The binder in this story, an antibody Fv, covers a largely polar, acid-rich surface on a bacterial ferredoxin. That surface consists of two loops and the helices beside them.

Target sequence: MSHHLTEAVKACITACDECATECGNCFTHMVGKESSNDCPACCIECAAMCRMCADAMARNSPFQKEICALCAKICDWCAEQCDAHDMDHCKRCAEACRRCAEACRSMGG

Starting design: VH: QVQLVQSGAEVKKPGASVKVSCKASGYDFTKFNLHWVRQAPGQGLEWMGRINPKSGYAKYAPRLQDRVTMTRDTSTSTVYMELSSLRSEDTAVYYCASFGDFGDYWGQGTTVTVSS VL: DVVMTQSPLSLPVTLGQPASISCKSSQSLLSYRGFTDLNWFQQRPGQSPRRLIYQVSNLEPGVPDRFSGSGSGTDFTLKISRVEAEDVGVYYCLQTLNNQYLFGQGTRLEIK

Modelled complex:
Amino acid sequence: MSHHLTEAVKACITACDECATECGNCFTHMVGKESSNDCPACCIECAAMCRMCADAMARNSPFQKEICALCAKICDWCAEQCDAHDMDHCKRCAEACRRCAEACRSMGG
Amino acid sequence: QVQLVQSGAEVKKPGASVKVSCKASGYDFTKFNLHWVRQAPGQGLEWMGRINPKSGYAKYAPRLQDRVTMTRDTSTSTVYMELSSLRSEDTAVYYCASFGDFGDYWGQGTTVTVSS
Amino acid sequence: DVVMTQSPLSLPVTLGQPASISCKSSQSLLSYRGFTDLNWFQQRPGQSPRRLIYQVSNLEPGVPDRFSGSGSGTDFTLKISRVEAEDVGVYYCLQTLNNQYLFGQGTRLEIK
Repeated sequence: MSHHLTEAVKACITACDECATECGNCFTHMVGKESSNDCPACCIECAAMCRMCADAMARNSPFQKEICALCAKICDWCAEQCDAHDMDHCKRCAEACRRCAEACRSMGG
Repeated sequence: QVQLVQSGAEVKKPGASVKVSCKASGYDFTKFNLHWVRQAPGQGLEWMGRINPKSGYAKYAPRLQDRVTMTRDTSTSTVYMELSSLRSEDTAVYYCASFGDFGDYWGQGTTVTVSS
Repeated sequence: DVVMTQSPLSLPVTLGQPASISCKSSQSLLSYRGFTDLNWFQQRPGQSPRRLIYQVSNLEPGVPDRFSGSGSGTDFTLKISRVEAEDVGVYYCLQTLNNQYLFGQGTRLEIK
């Protein structure tokens, strides 16, 4: 039986954790400010999903493919919302969300 | 003060490429997305794409994505838009612009004429 | 695909009279937080465009208060309470929801 926490799985977990962190930071900087789109509300959705996804992969969940597929979809949406803003925290969040989505797509097939 | 200054007019033949520059000044170049918008003679505005000058990430209008490339040079605070395989319908004024969270700024426009 | 439709395409107006320009979207532009990024741009003859209104109803600094924007969902309106000679030009709505930057086809305002 092969070791589940391969380097690929660990890299995906790291991408999800970084995404959750940048989404949390973006939310904190945006709360109480006007926004032209769903940022920062999308950041709450994305951070929660990324934490769930990382945990599912760490446990070798029988549902991790479906969870990663949904995570990639939510991260793509969040990246699009945040990338429309000029603020540095939004740009960092968008980049982290893109990295996470790409990693999760490779896990969910 | 914020300024976006574009390169001069171009005359091209069908099938050629054109590269228009947009030099930004008066602010931190890496902070604002820059958009390219074109306007054919007597026609409306068409969004072509935008670039994040810090990362170089660009998003293009689907109709143009096969022919347009946007790049930047952070050392000169300049964004470039290159359009390949030119056709007569690409004759237009090409604008660079920043219209986002921090205000509305437009270049003076660059006329590109595609004729045989 | 979202389609933005302006009406009228040509709007002759008598100086000092009101003008109204419609912009309609084929899909709702309402975001999760209840914001709508529907913008209005003006292009005077021979000039670059400039933004007049952002997020439906907010005026850019330096735009006269005779300009106003309203609407929600799919239906949006730009109004000029009293048209002045400097208002001649073409007006465009722009929506940016989901990074889909789509202009309306434009409304040409002229003094008759």

Every structure and every effect on binding here comes from a computer model, and none is measured. Numbering runs sequentially along each chain. Binder residues are marked heavy or light, and unmarked residues belong to the target.

At the start, the heavy chain grips the stretch from E80 to R98, while light CDR-L1 lies along S35 to A41. Each variant is built from the incumbent, the best design so far.

## Two leucines and a glycine

If the binder is given heavy K54L, heavy Y57L and light N98G, it will likely bind the target worse. In CDR-H2, heavy K54 forms a salt bridge with D88, and heavy Y57 rests against D83 and R98. In CDR-L3, light N98 hydrogen-bonds to Q81. The replacement side chains cannot make either polar link, though the variant's placement is too uncertain to show what matters.

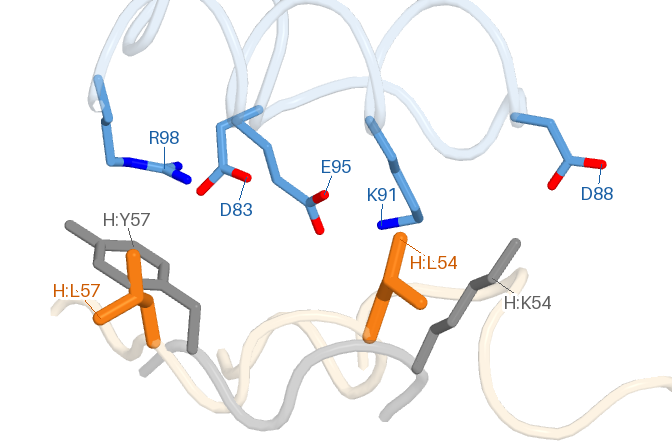
Heavy Y57L and K54L near D83, D88 and R98, with old side chains gray, new ones orange and target residues blue. Dashes in these pictures mark polar contacts in a single prediction; the description keeps to bonds found in a majority of the models.

## A pair of glutamates

If heavy N33E and heavy N52E are made, binding is likely to be poorer. Heavy N33, in CDR-H1, hydrogen-bonds to D83's backbone, D86 and K91, and heavy N52 leans on K91. No reliable pose emerges. Glutamate could suit the lysine, but the surrounding aspartates plausibly repel it.

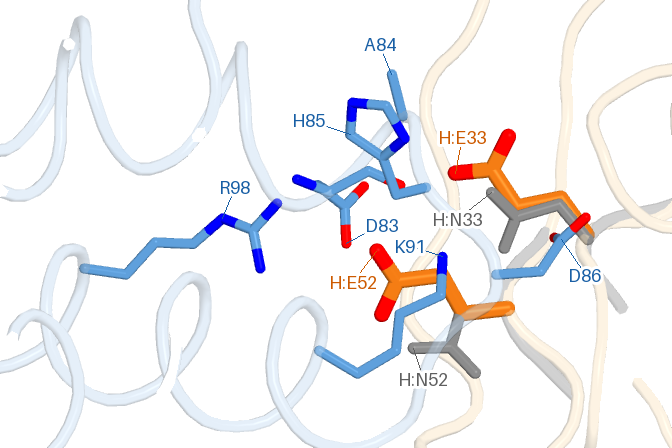
Heavy N33E and N52E near D83, D86 and K91, overlaid on the incumbent's pose.

## Around the target's D83

Combining heavy N33E, heavy R50Y and heavy Y57F is likely a setback. All three original residues touch D83, heavy R50 through a salt bridge. The model cannot settle on a new arrangement, perhaps because an acidic patch loses a positive partner and receives a negative one.

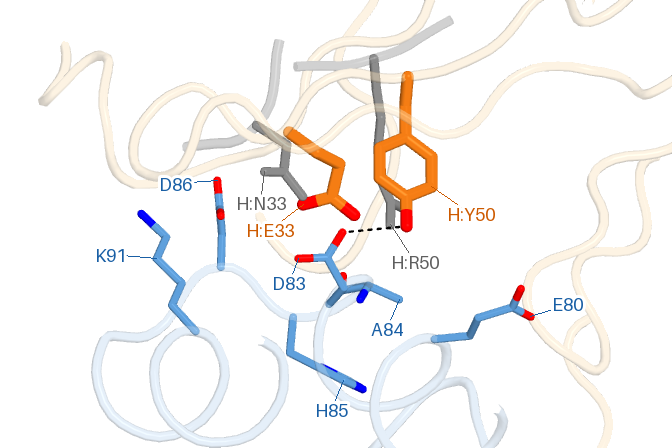
Heavy N33E and R50Y near E80, D83 and K91.

## Histidine, lysine and aspartate

Following heavy S55H, light S31K and light N99D, the complex shows impaired predicted binding. Heavy S55 only grazes E95, but light S31 hydrogen-bonds to D38 and light N99 to E80's backbone. With no dependable pose, crowding by the lysine and repulsion between the aspartate and E80 are only guesses.

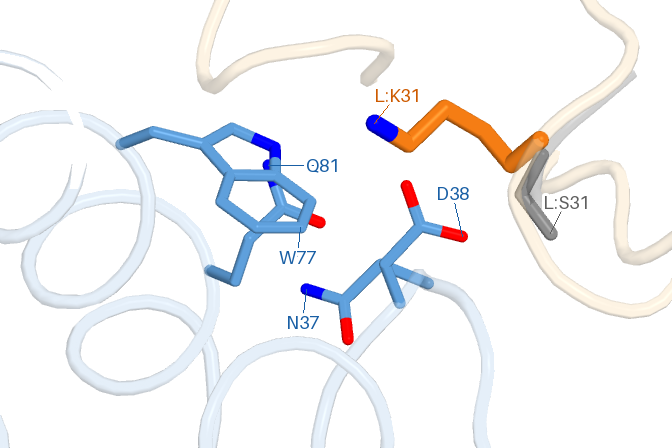
Light S31K near N37 and D38, overlaid on the incumbent's pose.

## Two light touches

The variant with heavy K31R and light D37L is predicted to be the weaker binder. Heavy K31 brushes D86, and light D37 sits against S36. The new complex is poorly defined, and these modest contacts don't explain the loss.

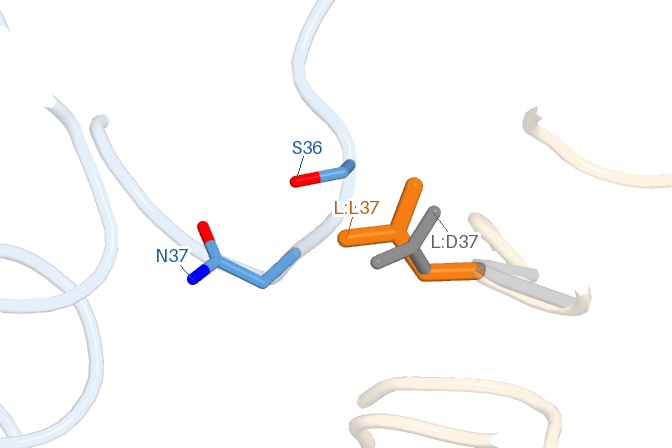
Light D37L near S36 and N37, overlaid on the incumbent's pose.

## CDR-H3 and CDR-L1

On this prediction, heavy D101E, light S31T and light R33I would make binding stronger. Heavy E101, one carbon longer than aspartate, keeps the hydrogen bonds to H85 and D86's backbone and also reaches M87, although its charge remains close to D86. Light T31 loses the bond to D38, while light I33 gives up D38 and P40 and retains A41.

Elsewhere, heavy N33 gains a bond to A84's backbone and heavy N52 one to D83. A better heavy-chain fit may outweigh the light-chain losses, but no swap is isolated. All three carry forward.

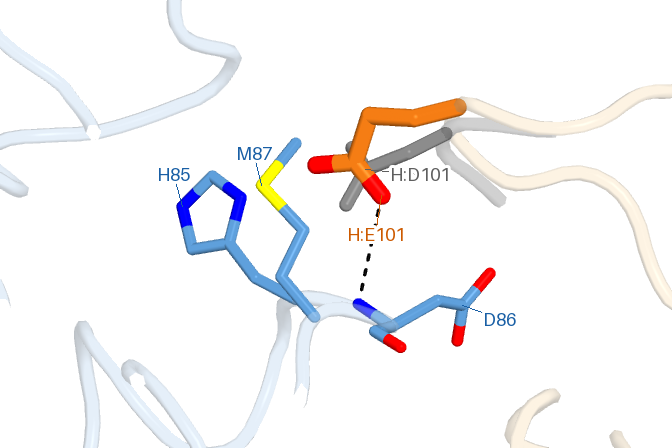
Heavy D101E beside H85, D86 and M87.

## Two arginines

Given heavy Y57R and light N99R, the binder will likely bind far worse. Heavy Y57 lies against R98, and light N99 bonds to E80's backbone. No trustworthy pose results. Arginine may look attractive for an acidic target, but at heavy 57 it would face another arginine.

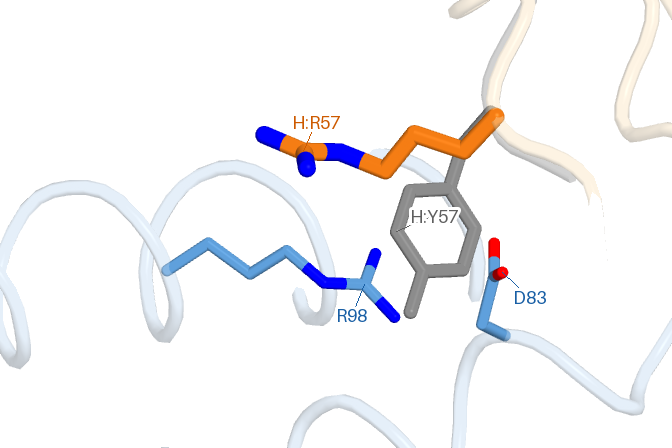
Heavy Y57R near D83 and R98.

## Asparagines in CDR-L1

If light T31N and light I33N are made, binding is likely to be better. The old side chains simply rest on N37 and A41. Now light N31 hydrogen-bonds to the backbone of S35 and N37, and light N33 to that of N37, D38, C39 and A41. Asparagine's small amide both donates and accepts hydrogen bonds, which seems to suit this exposed backbone. The pair joins the incumbent.

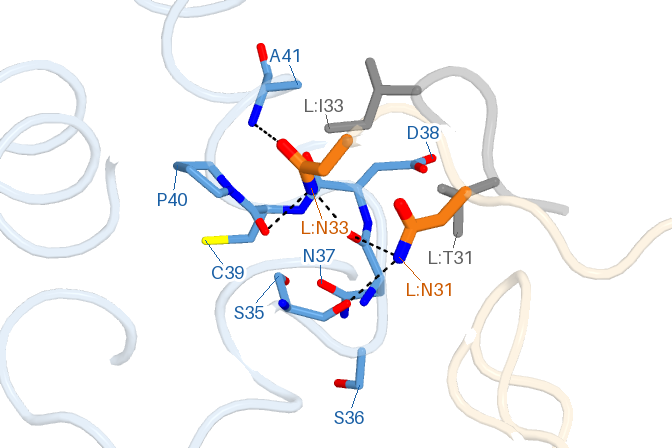
Light I33N and T31N along the target from S35 to A41.

## Leucine and proline

Pairing heavy R50L with light F35P is likely a major setback. In the incumbent, heavy R50 contacts A84, and light F35 covers K33 and E34. The variant's position is unresolved. Removing positive charge near the acidic helix could hurt, as could proline reshaping CDR-L1.

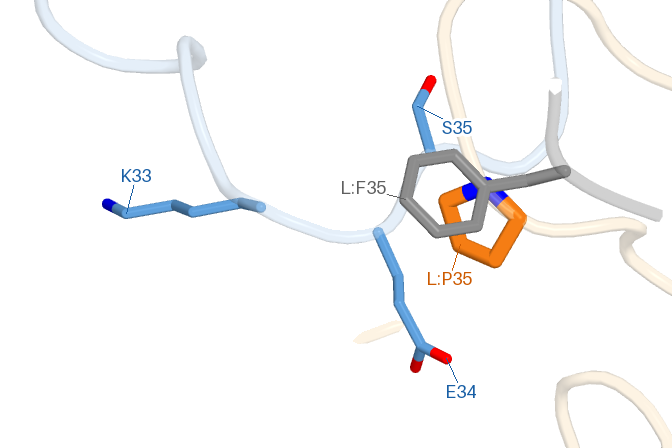
Light F35P near K33, E34 and S35, overlaid on the incumbent's pose.

## Position 32 in both chains

Following heavy F32L and light Y32R, the modelled complex shows improved binding. Heavy L32 sits on D86 just as phenylalanine does. Light R32 lets go of A41 but keeps tyrosine's contact with W77 and its backbone bond to D38, and it forms salt bridges with both D38 and E45.

Heavy N52 and heavy K54 also gain contacts with K91. Placing a positive charge between two acids is the likeliest reason for the gain, though the swaps are not tested separately. Both are kept.

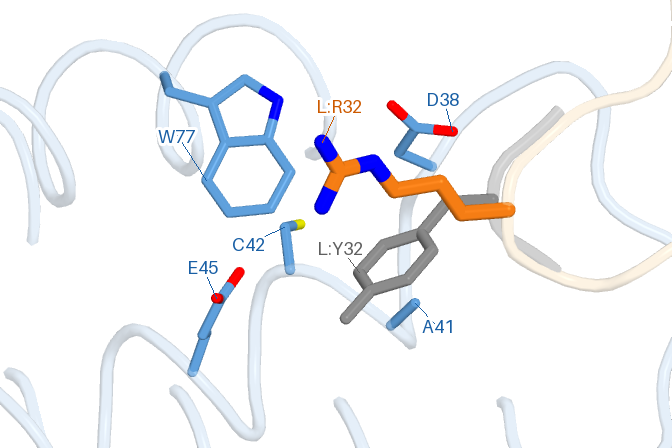
Light Y32R among D38, E45 and W77.

## Two valines

The variant with light L30V and light Q55V is predicted to be neither stronger nor weaker. Light 30 has no lasting contact either way. In CDR-L2, valine loses glutamine's bond to S35's backbone and only skims E34, so that bond appears dispensable. The incumbent stays.

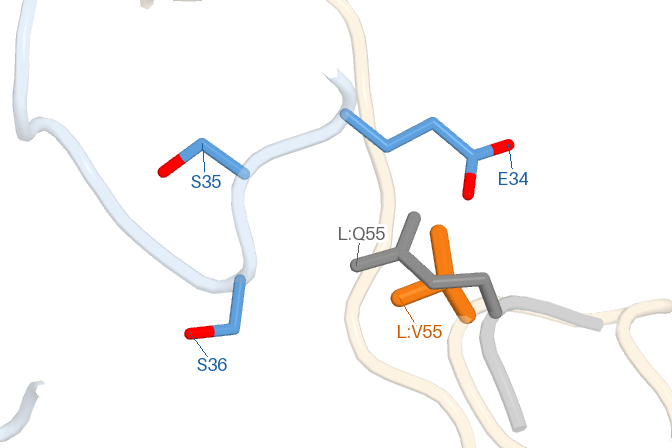
Light Q55V beside E34, S35 and S36.

## Aromatics at position 33

On this prediction, heavy N33W and light N33Y would make binding much weaker. Each asparagine anchors a web of hydrogen bonds to target backbone, the heavy one around D83 and the light one around D38. The model finds no convincing pose, and the large rings probably cannot fit such close quarters.

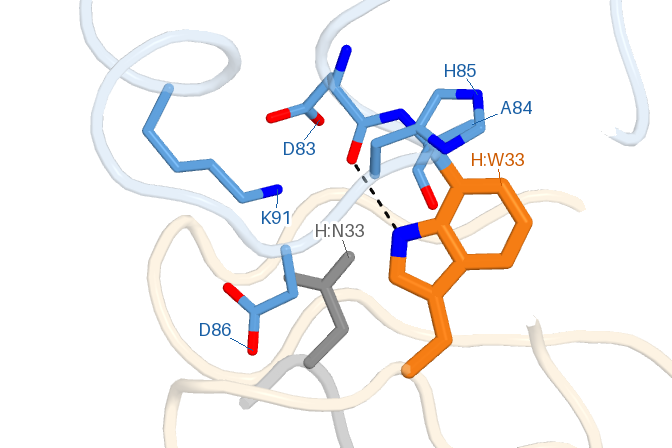
Heavy N33W near D83, A84, D86 and K91.

## The valines with a threonine

Given heavy S55T, light L30V and light Q55V, the binder will likely bind no differently. Heavy T55 settles against E95, which serine only grazes, and light V55 touches E34 without bonding to S35. Heavy K54 loses its salt bridge with D88 at no evident net cost. Since the valines alone are also neutral, threonine seems to add little, and nothing is kept.

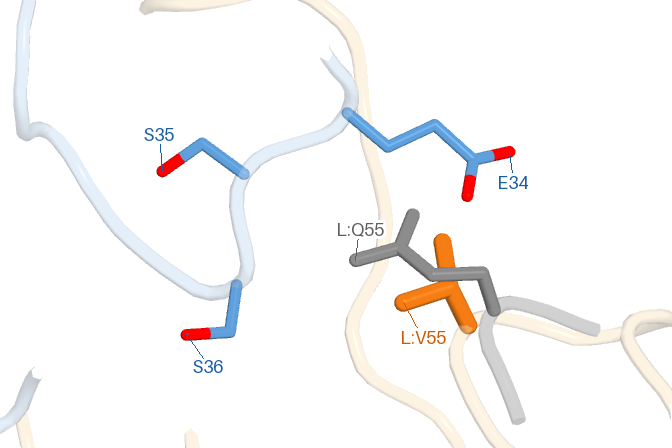
Light Q55V next to E34, S35 and S36.

## Moving an arginine

If heavy Y57R, light R32T and light Y101N are made, binding is likely to be poorer. Heavy R57 gains a salt bridge with E95 but sits near the like-charged R98. Light T32 still hydrogen-bonds to D38, yet loses both salt bridges and the W77 contact. Light 101 loses a faint touch on A84. The result fits an important role for light R32, without proving it.

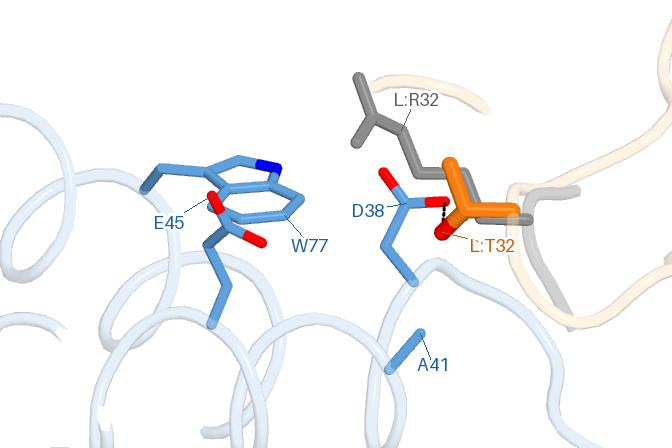
Light R32T near D38, E45 and W77.

## Serine and glutamine

Heavy N33S with light N98Q is likely a wash. Serine keeps the bonds to D86 and K91 while dropping those to the backbone of D83 and A84. Light 98 has no steady partner before or after. A small, neutral, polar residue appears sufficient at heavy 33, but the incumbent remains.

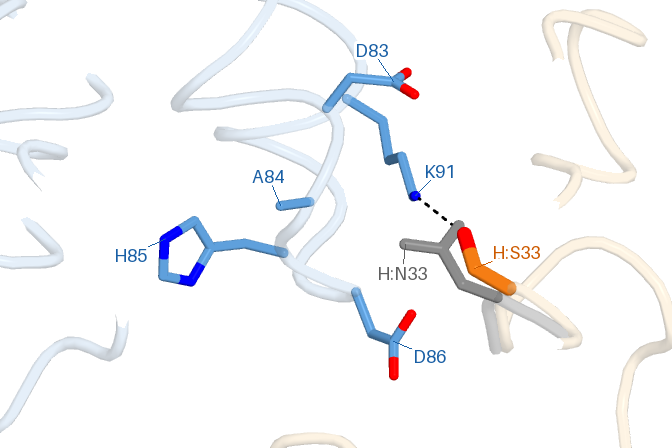
Heavy N33S beside D83, A84, D86 and K91.

## Slightly larger side chains

Following heavy G100S and light D37E, the complex shows severely impaired predicted binding. Light E37 still rests on S36. Heavy S100 turns glycine's glancing contact with D86 into a hydrogen bond, but neighbouring heavy E101 loses H85, and heavy N33 loses its bond to A84. CDR-H3 may need glycine's small size or flexibility, though the glutamate could share the blame.

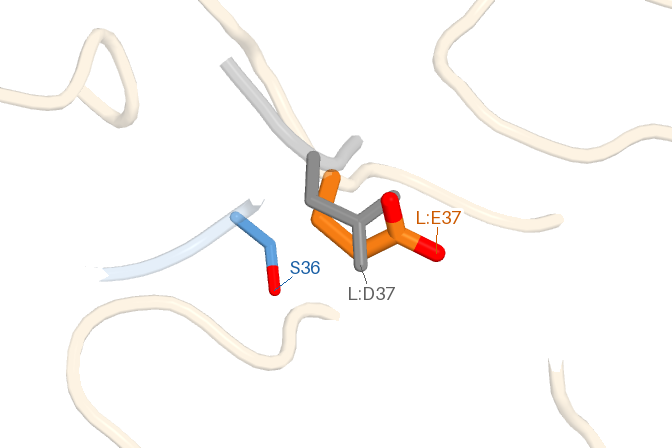
Light D37E beside S36.

## Isoleucine and phenylalanine

The variant with heavy L32I and light N98F is predicted to bind about as well as the incumbent, which stays. Isoleucine rests on D86 as leucine does, and light 98 still finds no consistent contact. Small gains at E80 and N37 come with losses at K91 and N37.

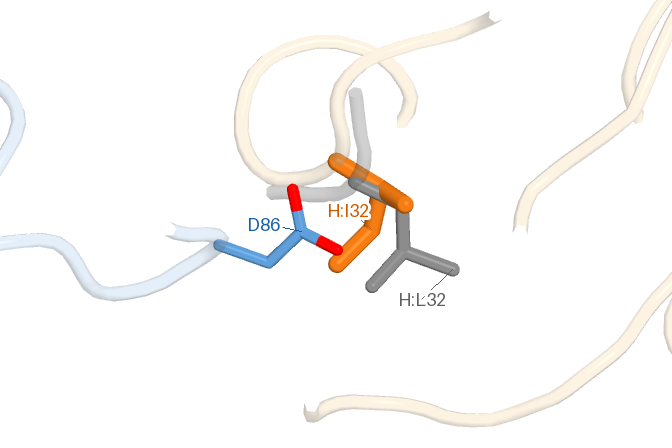
Heavy L32I against D86.

## Replacing two light-chain amides

On this prediction, light N33D and light N99S would make binding much weaker. Light D33 loses all of asparagine's backbone bonds and merely brushes D38 through A41. Its carboxylate cannot donate hydrogen bonds and may be repelled by D38. Light S99 still bonds to E80 but loses N37, so it too may contribute.

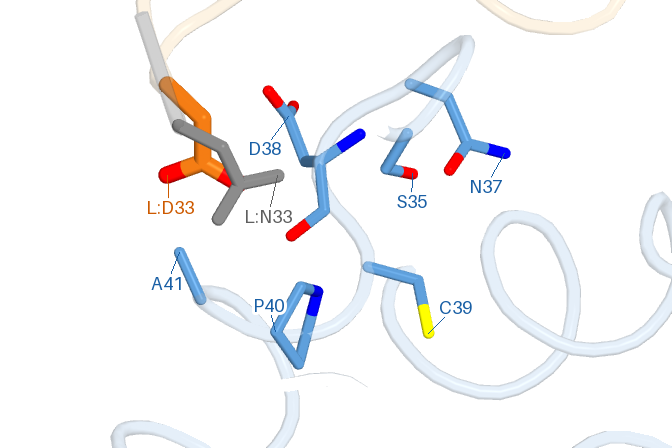
Light N33D near N37, D38, C39 and A41.

## What this target wants

The best design carries heavy F32L and D101E with light S31N, Y32R and R33N. It is predicted to bind far better than the start, with moderate confidence in the modelled interface.

Final design: VH: QVQLVQSGAEVKKPGASVKVSCKASGYDFTKLNLHWVRQAPGQGLEWMGRINPKSGYAKYAPRLQDRVTMTRDTSTSTVYMELSSLRSEDTAVYYCASFGEFGDYWGQGTTVTVSS VL: DVVMTQSPLSLPVTLGQPASISCKSSQSLLNRNGFTDLNWFQQRPGQSPRRLIYQVSNLEPGVPDRFSGSGSGTDFTLKISRVEAEDVGVYYCLQTLNNQYLFGQGTRLEIK

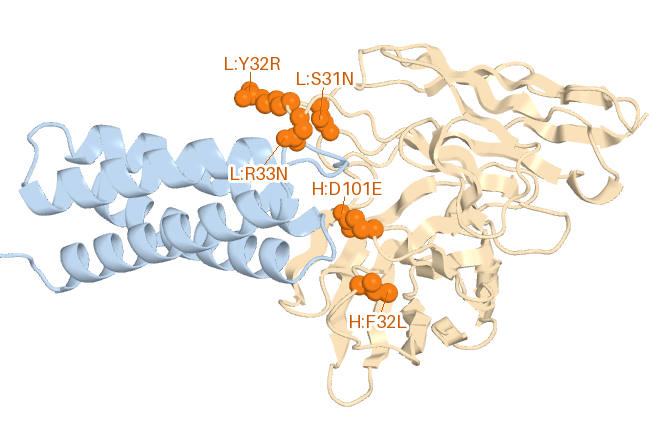
The whole final complex, with the target pale blue, the binder pale orange and side chains that differ from the start as orange spheres.

Along the target's S35 to A41 stretch, the predictions favor small neutral amides at light 31 and 33 to bond with the backbone. Between them, they favor arginine at light 32, reaching D38 and E45.

Around D83 to K91, they favor asparagine or serine at heavy 33, glycine at heavy 100 and glutamate at heavy 101 against H85 and M87, with leucine or isoleucine at heavy 32. Heavy R50, heavy Y57 and light N99 look worth preserving, although they are only ever changed alongside other residues. Light 30, 55 and 98 and heavy 55 appear more forgiving.

The predictions argue against acids or bulky rings at position 33 of either chain, and against arginine facing R98. Even on this acidic surface, positive charge seems to help only where it is well placed.